Substitutions in an antibody Fv against a DUF4252 domain-containing protein

The target is a DUF4252 domain-containing protein from unclassified Prevotellaceae: MKRLVILLAFTACQLFAMAQKELHIGPLFEGKIVPHDQMVETRVRGRSLSKYGLTYFHSLRFEPSGKEEKTLKKLLKEDMAERASQEYKCYIDDEKDLYQVFMQLPAVNGKNRMLCYKQHYDRVLVIYMEGPGASFNTLEKMSNK

The starting Fv, numbered sequentially along each chain, is: VH: EVQLVESGGGLIQPGGSLRLSCAASGLTVGEYRISWVRQAPGKGLEWVSVINYSGKKAYADSVKGRFTISRDNSKNTLYLQMNSLRAEDTAVYYCARTQIKSTSWGQGTLVTVSS VL: DIQMTQSPSSLSASVGDRVTITCQASQDINSFLNWYQQKPGKAPKLLIYDGSKLQTGVPSRFSGSGSGTDFTFTISSLQPEDIATYYCQQRKTRPYTFGQGTRLEIK

In silico complex, binder last:
């Protein structure tokens, strides 16, 4: 019982830490590409997410410099290159100045894991989310709010 | 410390042209989105134009087709070419770097369009 | 273009008063709204970003609230140095339009 409780707590913390290590853009969440004081950060857990089938939601919003944006897009392309074609979607609409990447991460303990990078004009929104209901559809819906 | 210094304002007749300059120091103009914002005397602020670091440009409807934003990275300078000027273009013109949590504004340069 | 309408256009208040300025967007801008202070002869200064978040170095007497189309800017206790014109700006969609401004004077 004690080992199982420790394992469950470690697994939840480890799921987020694994996503950061699995992704070339992972250091963004640590403030290592864009400083934390230049980002608006939102973390949500609990009952407010259940209507979306999610257990965890983490978003970062910022307006990058050219150097930061170039770095992020390079890392994002590396992350996409390491995935099968059905594990990501990329939308580019030059007319609207819109760049979107949606990625599926390997599921862990029955929880789907998804990541979004959305840039519209100057604004970048990055979303990481987990849950049994996490999907491309859920991610697209959350990125448009 | 970031400094943006506008120049090139003056008095011009309707239909005339002017080119405004924004000289930057403490930042590289090719690395940031930098905007022109104007303010008519006694009036509010109006966003005019932006150029991003990839060279993409956007304009307010009131100036499209008449104004052109550009930059010269070797001189670390932003430009606003203003053609077919009208009396309603009379304003102080600012250049500004904008980010969600930080902004840098120049002192402005006055453009007066009058007969 | 998204139009931003501020109210009132001008306002007189005494030191220590609570001051409220409103800004209405012609369409939903989520929380993507900034508030600026502009003193005579100076460039604007950012006070509030993202509808409600206080910029670093800005006194806590300044606050913002709202989302969607209706936004409120508040000075909880007016100080003499707060004489300025205040502007909202939406940052949802280009062009990033400003409200017409509110001139604040001390009685």
């Amino acid at each position: 019982m004690k080992r199982l409780v420790i394992l469950l707590a470690f697994t939840a913390c480890q799921l987020f830490a694994m996503a950061q290590k699995e992704l070339h853009i992972g250091p963004l969440f640590e403030g290592k590409i864009v400083p934390h004081d230049q980002m608006v950060e939102t973390r949500v857990r609990g009952r407010s997410l259940s209507k979306y089938g999610l257990t965890y939601f983490h978003s970062l919003r910022f307006e990058p410099s050219g150097k930061e944006e170039k770095t992020l897009k390079k890392l994002l392309k590396e992350d996409m290159a390491e995935r099968a074609s059905q594990e990501y979607k990329c939308y580019i609409d030059d007319e609207k100045d819109l760049y979107q990447v949606f990625m599926q991460l390997p599921a862990v303990n029955g929880k789907n894991r998804m990541l979004c990078y959305k840039q519209h004009y100057d604004r970048v929104l990055v979303i990481y989310m987990e849950g049994p209901g996490a999907s491309f559809n859920t991610l697209e819906k959350m990125s448009n709010k | 410390e970031v400094q943006l210094v506008e120049s090139g304002g003056g008095l011009i007749q309707p239909g005339g042209s002017l080119r405004l300059s924004c000289a930057a120091s403490g930042l590289t103009v090719g690395e940031y989105r930098i905007s022109w914002v104007r303010q008519a005397p006694g009036k509010g602020l109006e966003w005019v134009s932006v150029i991003n670091y990839s060279g993409k440009k956007a304009y307010a409807d009131s100036v499209k087709g008449r104004f052109t934003i550009s930059r010269d990275n070797s001189k670390n300078t932003l430009y606003l070419q203003m053609n077919s000027l009208r009396a309603e273009d009379t304003a102080v013109y600012y250049c500004a770097r904008t980010q969600i949590k930080s902004t840098s504004w120049g002192q402005g340069t006055l453009v007066t369009v009058s007969s | 273009d998204i139009q931003m309408t501020q109210s009132p256009s001008s306002l007189s208040a005494s030191v220590g008063d609570r001051v409220t300025i409103t800004c209405q967007a012609s369409q939903d801008i989520n929380s993507f709204l900034n508030w600026y202070q502009q003193k005579p002869g100076k460039a604007p200064k950012l006070l509030i970003y993202d509808g409600s978040k206080l910029q670093t170095g800005v006194p806590s007497r300044f606050s913002g609230s709202g989302s969607g189309t209706d936004f409120t800017f508040t000075i909880s206790s007016l100080q003499p140095e707060d004489i300025a014109t205040y502007y909202c700006q939406q940052r949802k969609t280009r062009p990033y339009t400003f409200g017409q401004g509110t001139r604040l004077e001390i009685k």

All structures and changes in binding described here are computed predictions, not measurements.

Q: What does light-chain R91→L, in CDR-L3, do to the starting design?

A: It is predicted to be harmless, with no gain either. Leucine gives up the salt bridge to target E63 but keeps the backbone hydrogen bond to target R123, which suggests that the charge here is dispensable. The starting design remains the parent sequence.

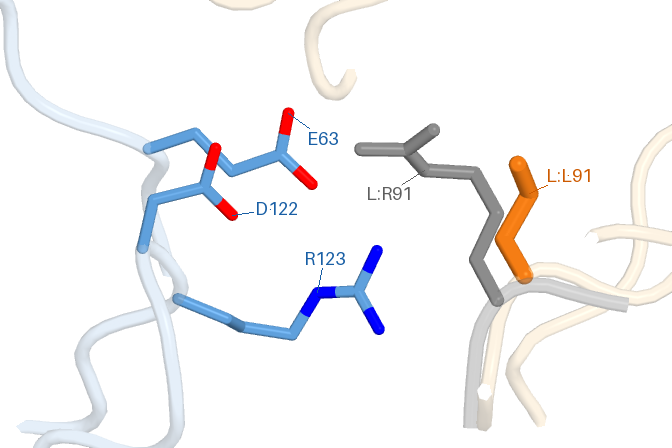
Light-chain R91→L with target E63, D122 and R123, showing the old side chain in gray, the new one in orange and target residues in blue. These views use one predicted model apiece and draw its polar contacts as dashes; some don't hold up in repeat predictions, and the text doesn't count them.

Q: How do heavy-chain E31→Q in CDR-H1 and Q99→N in CDR-H3 fare together?

A: The pair is computed to be unfavorable. Heavy-chain E31 hydrogen-bonds to the backbone of target G66 and K67, and heavy-chain Q99 to that of target E63. Asparagine may be too short to reach, but the variant has no reliable pose and neither substitution is isolated. Both are dropped.

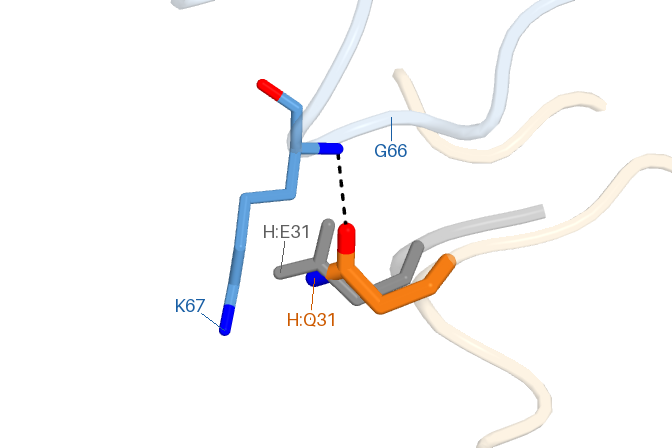
Heavy-chain E31→Q with target G66 and K67.

Q: What happens with heavy-chain K101→Y, in CDR-H3?

A: This is predicted to impair binding and is not kept. The lysine hydrogen-bonds to the backbone of target D37 and M39. A rigid ring may suit that site less than a flexible amine, though the new arrangement is uncertain.

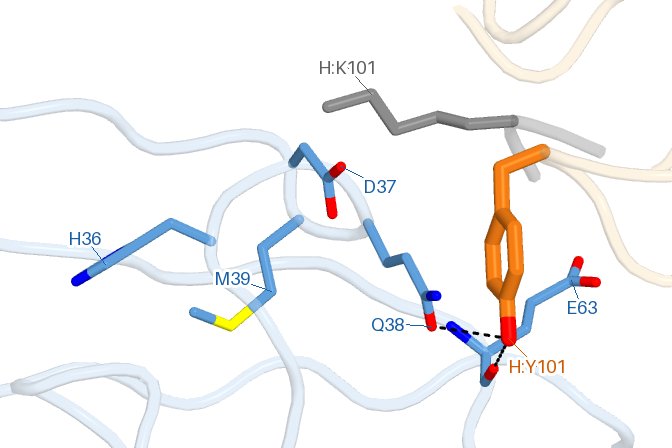
Heavy-chain K101→Y with target D37, Q38 and M39.

Q: What about heavy-chain Y53→K in CDR-H2 together with heavy-chain K101→M?

A: The combination is predicted to be very harmful and is discarded. The tyrosine lies against target S65, G66 and E69 and hydrogen-bonds to E69, while methionine lacks the amine that position 101 offers the target backbone. The model cannot place this variant with confidence, and the loss cannot be assigned to either substitution.

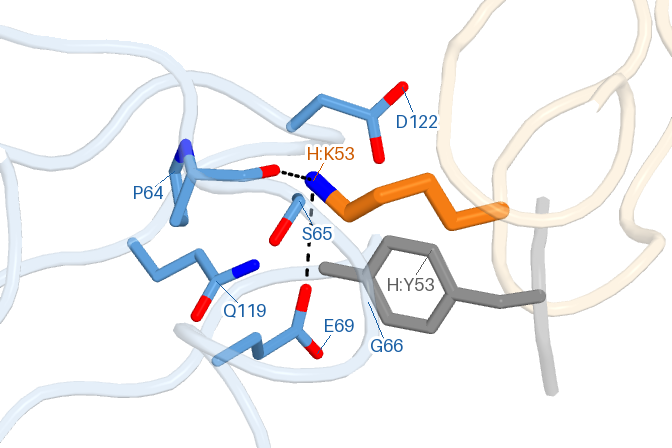
Heavy-chain Y53→K with target S65, G66 and E69.

Q: How does light-chain Y96→H, in CDR-L3, compare with the parent sequence?

A: It is computed to be unfavorable, so tyrosine stays. That residue both touches target D122 and hydrogen-bonds to it. The shorter histidine may not span the gap, but there is no dependable structure to check.

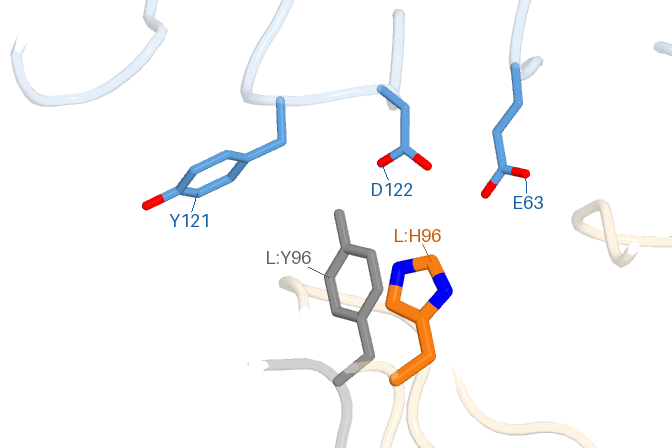
Light-chain Y96→H with target Y121 and D122.

Q: What is the effect of heavy-chain Y53→R alone?

A: It is predicted to impair binding severely and is rejected. The ring that rests on target S65, G66 and E69 is gone, and no clear pose emerges. A positive charge near an acid is evidently not enough, perhaps because the bulky guanidinium group fits poorly.

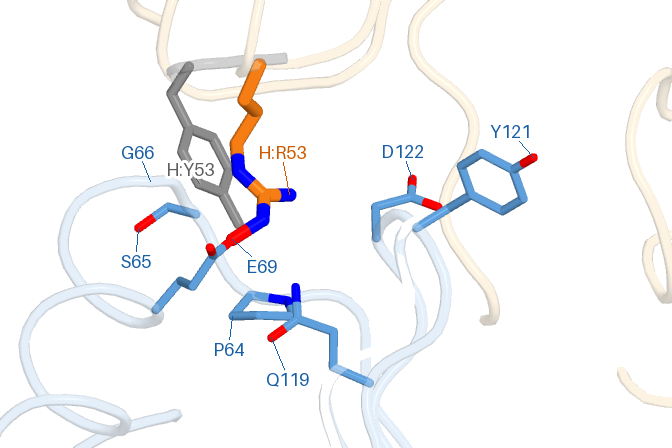
Heavy-chain Y53→R with target S65, G66 and E69.

Q: What follows from heavy-chain I100→L, in CDR-H3?

A: It is predicted to be helpful. Isoleucine sits against target R61, F62 and E63, whereas leucine turns to target V40 and keeps the backbone hydrogen bond to E63. Moving the branch away from the backbone may let the side chain reach this hydrophobic strand residue. This variant becomes the parent sequence.

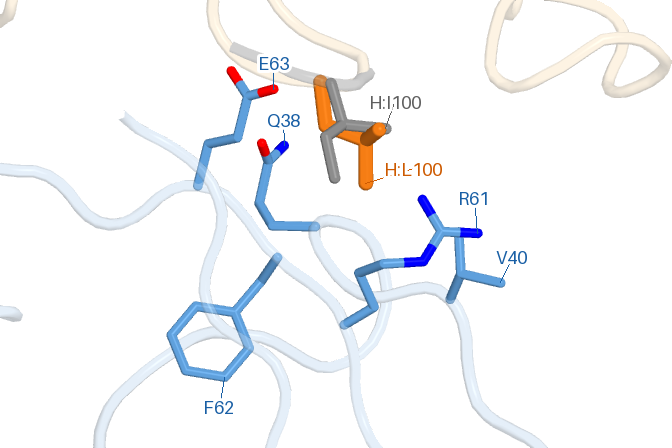
Heavy-chain I100→L with target V40, R61, F62 and E63.

Q: How does the design respond to light-chain D50→T, in CDR-L2?

A: The change is computed to be strongly unfavorable. The aspartate forms a salt bridge with target R61, which neutral threonine cannot do. That probably explains the loss, although the variant's placement is unresolved. Aspartate is retained.

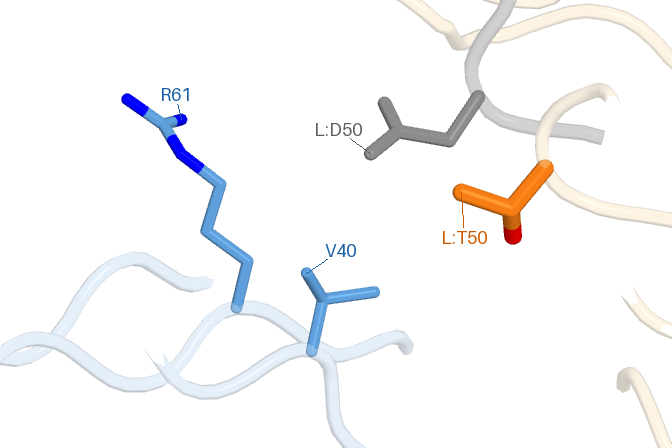
Light-chain D50→T with target V40 and R61.

Q: What comes of heavy-chain Y53→E with light-chain R94→K in CDR-L3?

A: Together they are predicted to be very harmful, and neither is kept. Glutamate would put a negative charge beside target E69. Lysine may also fail to reproduce the arginine's salt bridges to target D97 and D122 and its contact with Y121. Without a trustworthy pose, either or both could be responsible.

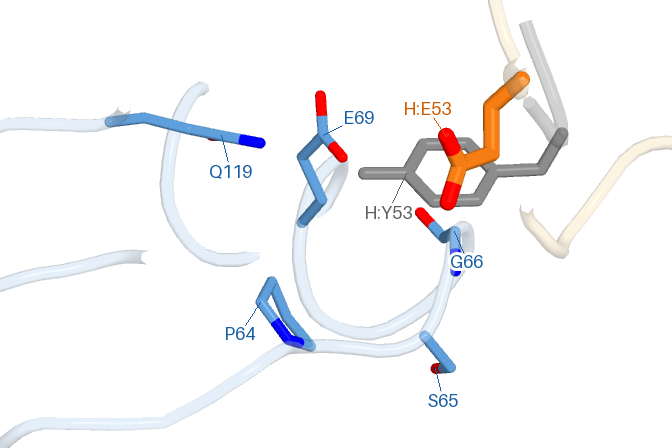
Heavy-chain Y53→E with target S65, G66 and E69.

Q: And heavy-chain Y53→M with heavy-chain L100→V?

A: This pair is predicted to impair binding greatly and is set aside. Methionine cannot replace tyrosine's hydrogen bond to target E69, and valine may fall short of target V40. Both explanations are tentative, since the substitutions come together and the complex is poorly defined.

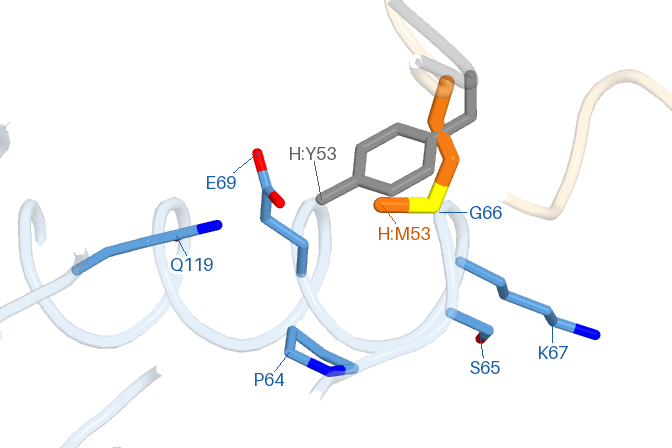
Heavy-chain Y53→M, with the variant laid onto the earlier design's pose, beside target S65, G66 and E69.

Q: What do light-chain F32→Y in CDR-L1 and light-chain R91→Q do together?

A: They are predicted to improve binding. The ring at position 32 still lies against target R61 and R123. Glutamine keeps the backbone hydrogen bond to R123 but gives up salt bridges to target E63 and D122. Heavy-chain R33 now pairs with E63, while heavy-chain Q99 and L100 each lose a hydrogen bond to it. Removing one arginine may free E63 for the other, but neither substitution can be credited alone. Both enter the parent sequence.

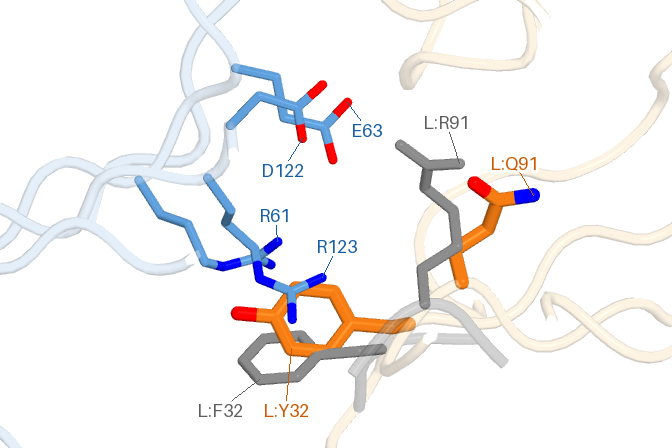
Light-chain F32→Y and R91→Q with target R61, E63, D122 and R123.

Q: What is the result of heavy-chain R33→T in CDR-H1 with light-chain Y32→F?

A: The variant is computed to be unfavorable and is not adopted. Threonine hydrogen-bonds to target D122 but cannot replace arginine's salt bridges to E63 and D122. Phenylalanine keeps the ring contacts with target R61 and R123. The lost charge is the likelier cause, though this pair does not isolate it.

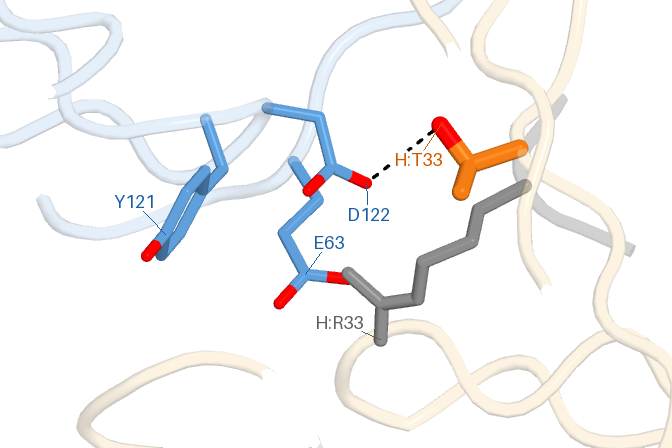
Heavy-chain R33→T with target E63, Y121 and D122.

Q: Where does light-chain K92→D, in CDR-L3, leave the design?

A: It is predicted to be harmful, so lysine stays. Aspartate gains a salt bridge to target K96, but the backbone hydrogen bond moves from target R123 to H120. Hydrogen bonds from heavy-chain Q99 to target E63 and light-chain S31 to target R61 also disappear. The new charge pair seems to come at the cost of the surrounding fit.

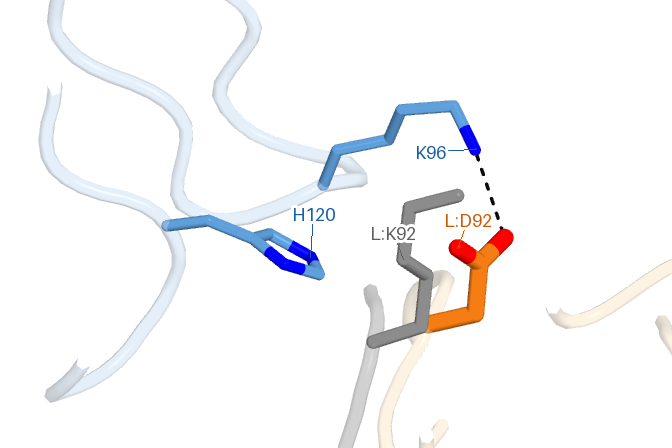
Light-chain K92→D, with the old binder laid onto the new pose, beside target K96 and H120.

Q: How does heavy-chain Y32→N, in CDR-H1, turn out?

A: It is computed to be highly unfavorable and is dropped. The tyrosine rests against target S65, and the variant has no convincing pose. That contact hardly explains so large a loss, so the ring may also support the binder's own loops.

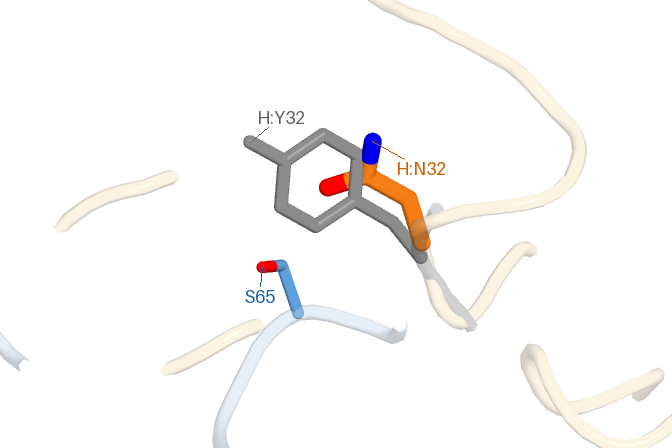
Heavy-chain Y32→N with target S65.

Q: What happens when heavy-chain Y53→K is combined with heavy-chain L100→F?

A: The pair is computed to be favorable. In the parent sequence, the tyrosine touches target G66, E69 and D122 and hydrogen-bonds to Q119. Lysine instead forms salt bridges with E69 and D122 and hydrogen-bonds to the backbone of target P64. Phenylalanine settles against target F62, whereas leucine by now only grazes target Q38 and E63. Heavy-chain N52 and S54 gain hydrogen bonds to target D122 and D97, respectively, as heavy-chain R33 and K56 lose salt bridges to them.

Both substitutions are carried forward, and their contributions cannot be separated. Y53→K fared very badly alongside K101→M in the starting design, so its value may depend on the rest of the sequence.

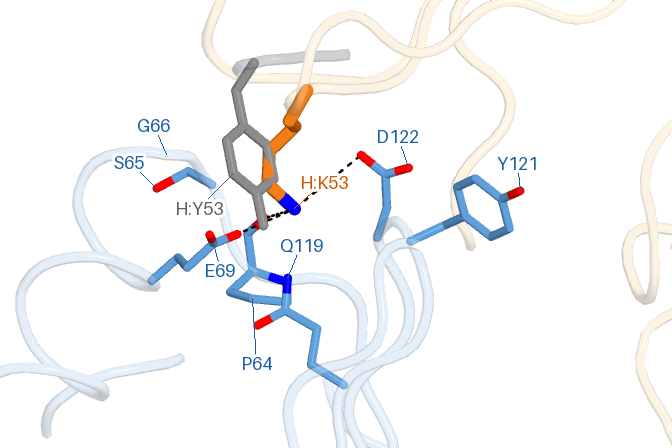
Heavy-chain Y53→K with target P64, E69 and D122.

Q: What does light-chain Y32→F do by itself?

A: It is predicted to be harmless, and the parent sequence keeps tyrosine. A hydrogen bond to target R61 is lost, but the ring still meets R61 and R123. The hydroxyl thus appears optional, which points to light-chain R91→Q and heavy-chain R33→T as the main causes in their earlier pairs, although the background has since changed.

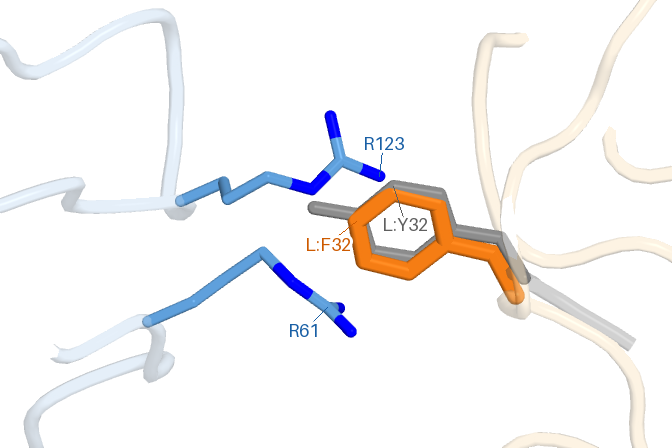
Light-chain Y32→F with target R61 and R123.

Q: What is the effect of light-chain T93→D, in CDR-L3?

A: It is predicted to improve binding and is kept. Threonine has no persistent target contact in the parent sequence, while aspartate forms a salt bridge with target R123. Heavy-chain F100 also gains contact with target R61. Unlike position 92, this site seems to accept an acid without disturbing its neighbors.

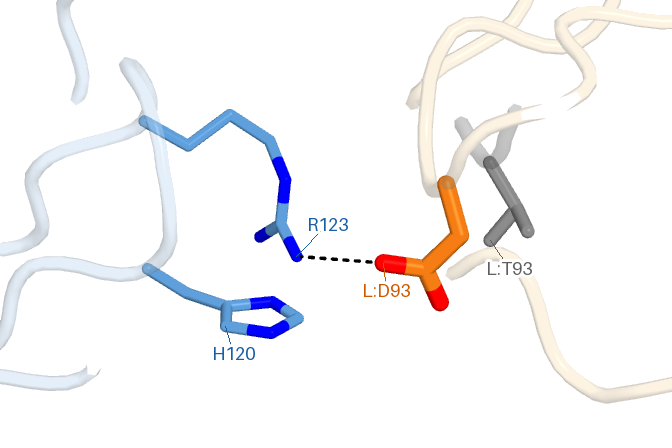
Light-chain T93→D with target H120 and R123.

That variant is the best overall, with a confidently modelled interface and predicted binding far better than at the start. It carries heavy-chain Y53→K and I100→F and light-chain F32→Y, R91→Q and T93→D.

Its sequence is: VH: EVQLVESGGGLIQPGGSLRLSCAASGLTVGEYRISWVRQAPGKGLEWVSVINKSGKKAYADSVKGRFTISRDNSKNTLYLQMNSLRAEDTAVYYCARTQFKSTSWGQGTLVTVSS VL: DIQMTQSPSSLSASVGDRVTITCQASQDINSYLNWYQQKPGKAPKLLIYDGSKLQTGVPSRFSGSGSGTDFTFTISSLQPEDIATYYCQQQKDRPYTFGQGTRLEIK

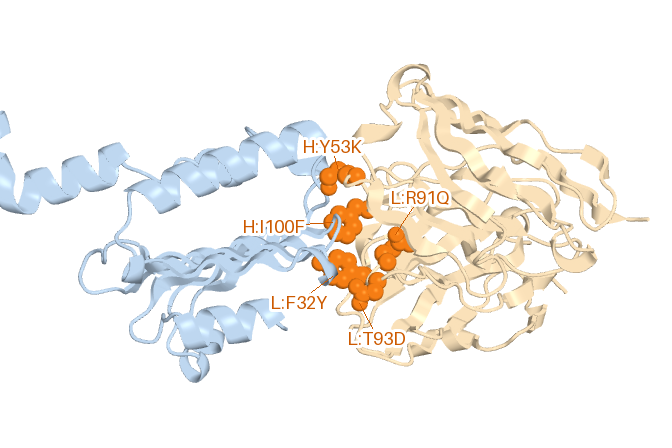
The whole final complex, with the target in pale blue, the binder in pale orange and side chains that differ from the start as orange spheres.

Against this target, the predictions favor charges placed to match specific partners. Target R61 and R123 are best met by acids at light-chain 50 and 93, with an aromatic ring at light-chain 32 lying against both. Target E63, E69 and D122 are met by heavy-chain R33 and, in the final context, heavy-chain K53. Heavy-chain 100 suits a sizeable hydrophobic side chain facing target V40, R61 and F62, and light-chain 91 does well without a charge.

The predictions also favor keeping heavy-chain Y32 and K101 and light-chain Y96. They argue against neutralizing light-chain D50, putting aspartate at light-chain 92, or using arginine at heavy-chain 53, where glutamate and methionine also fare badly in paired substitutions. A new salt bridge appears worthwhile only when the wider fit holds.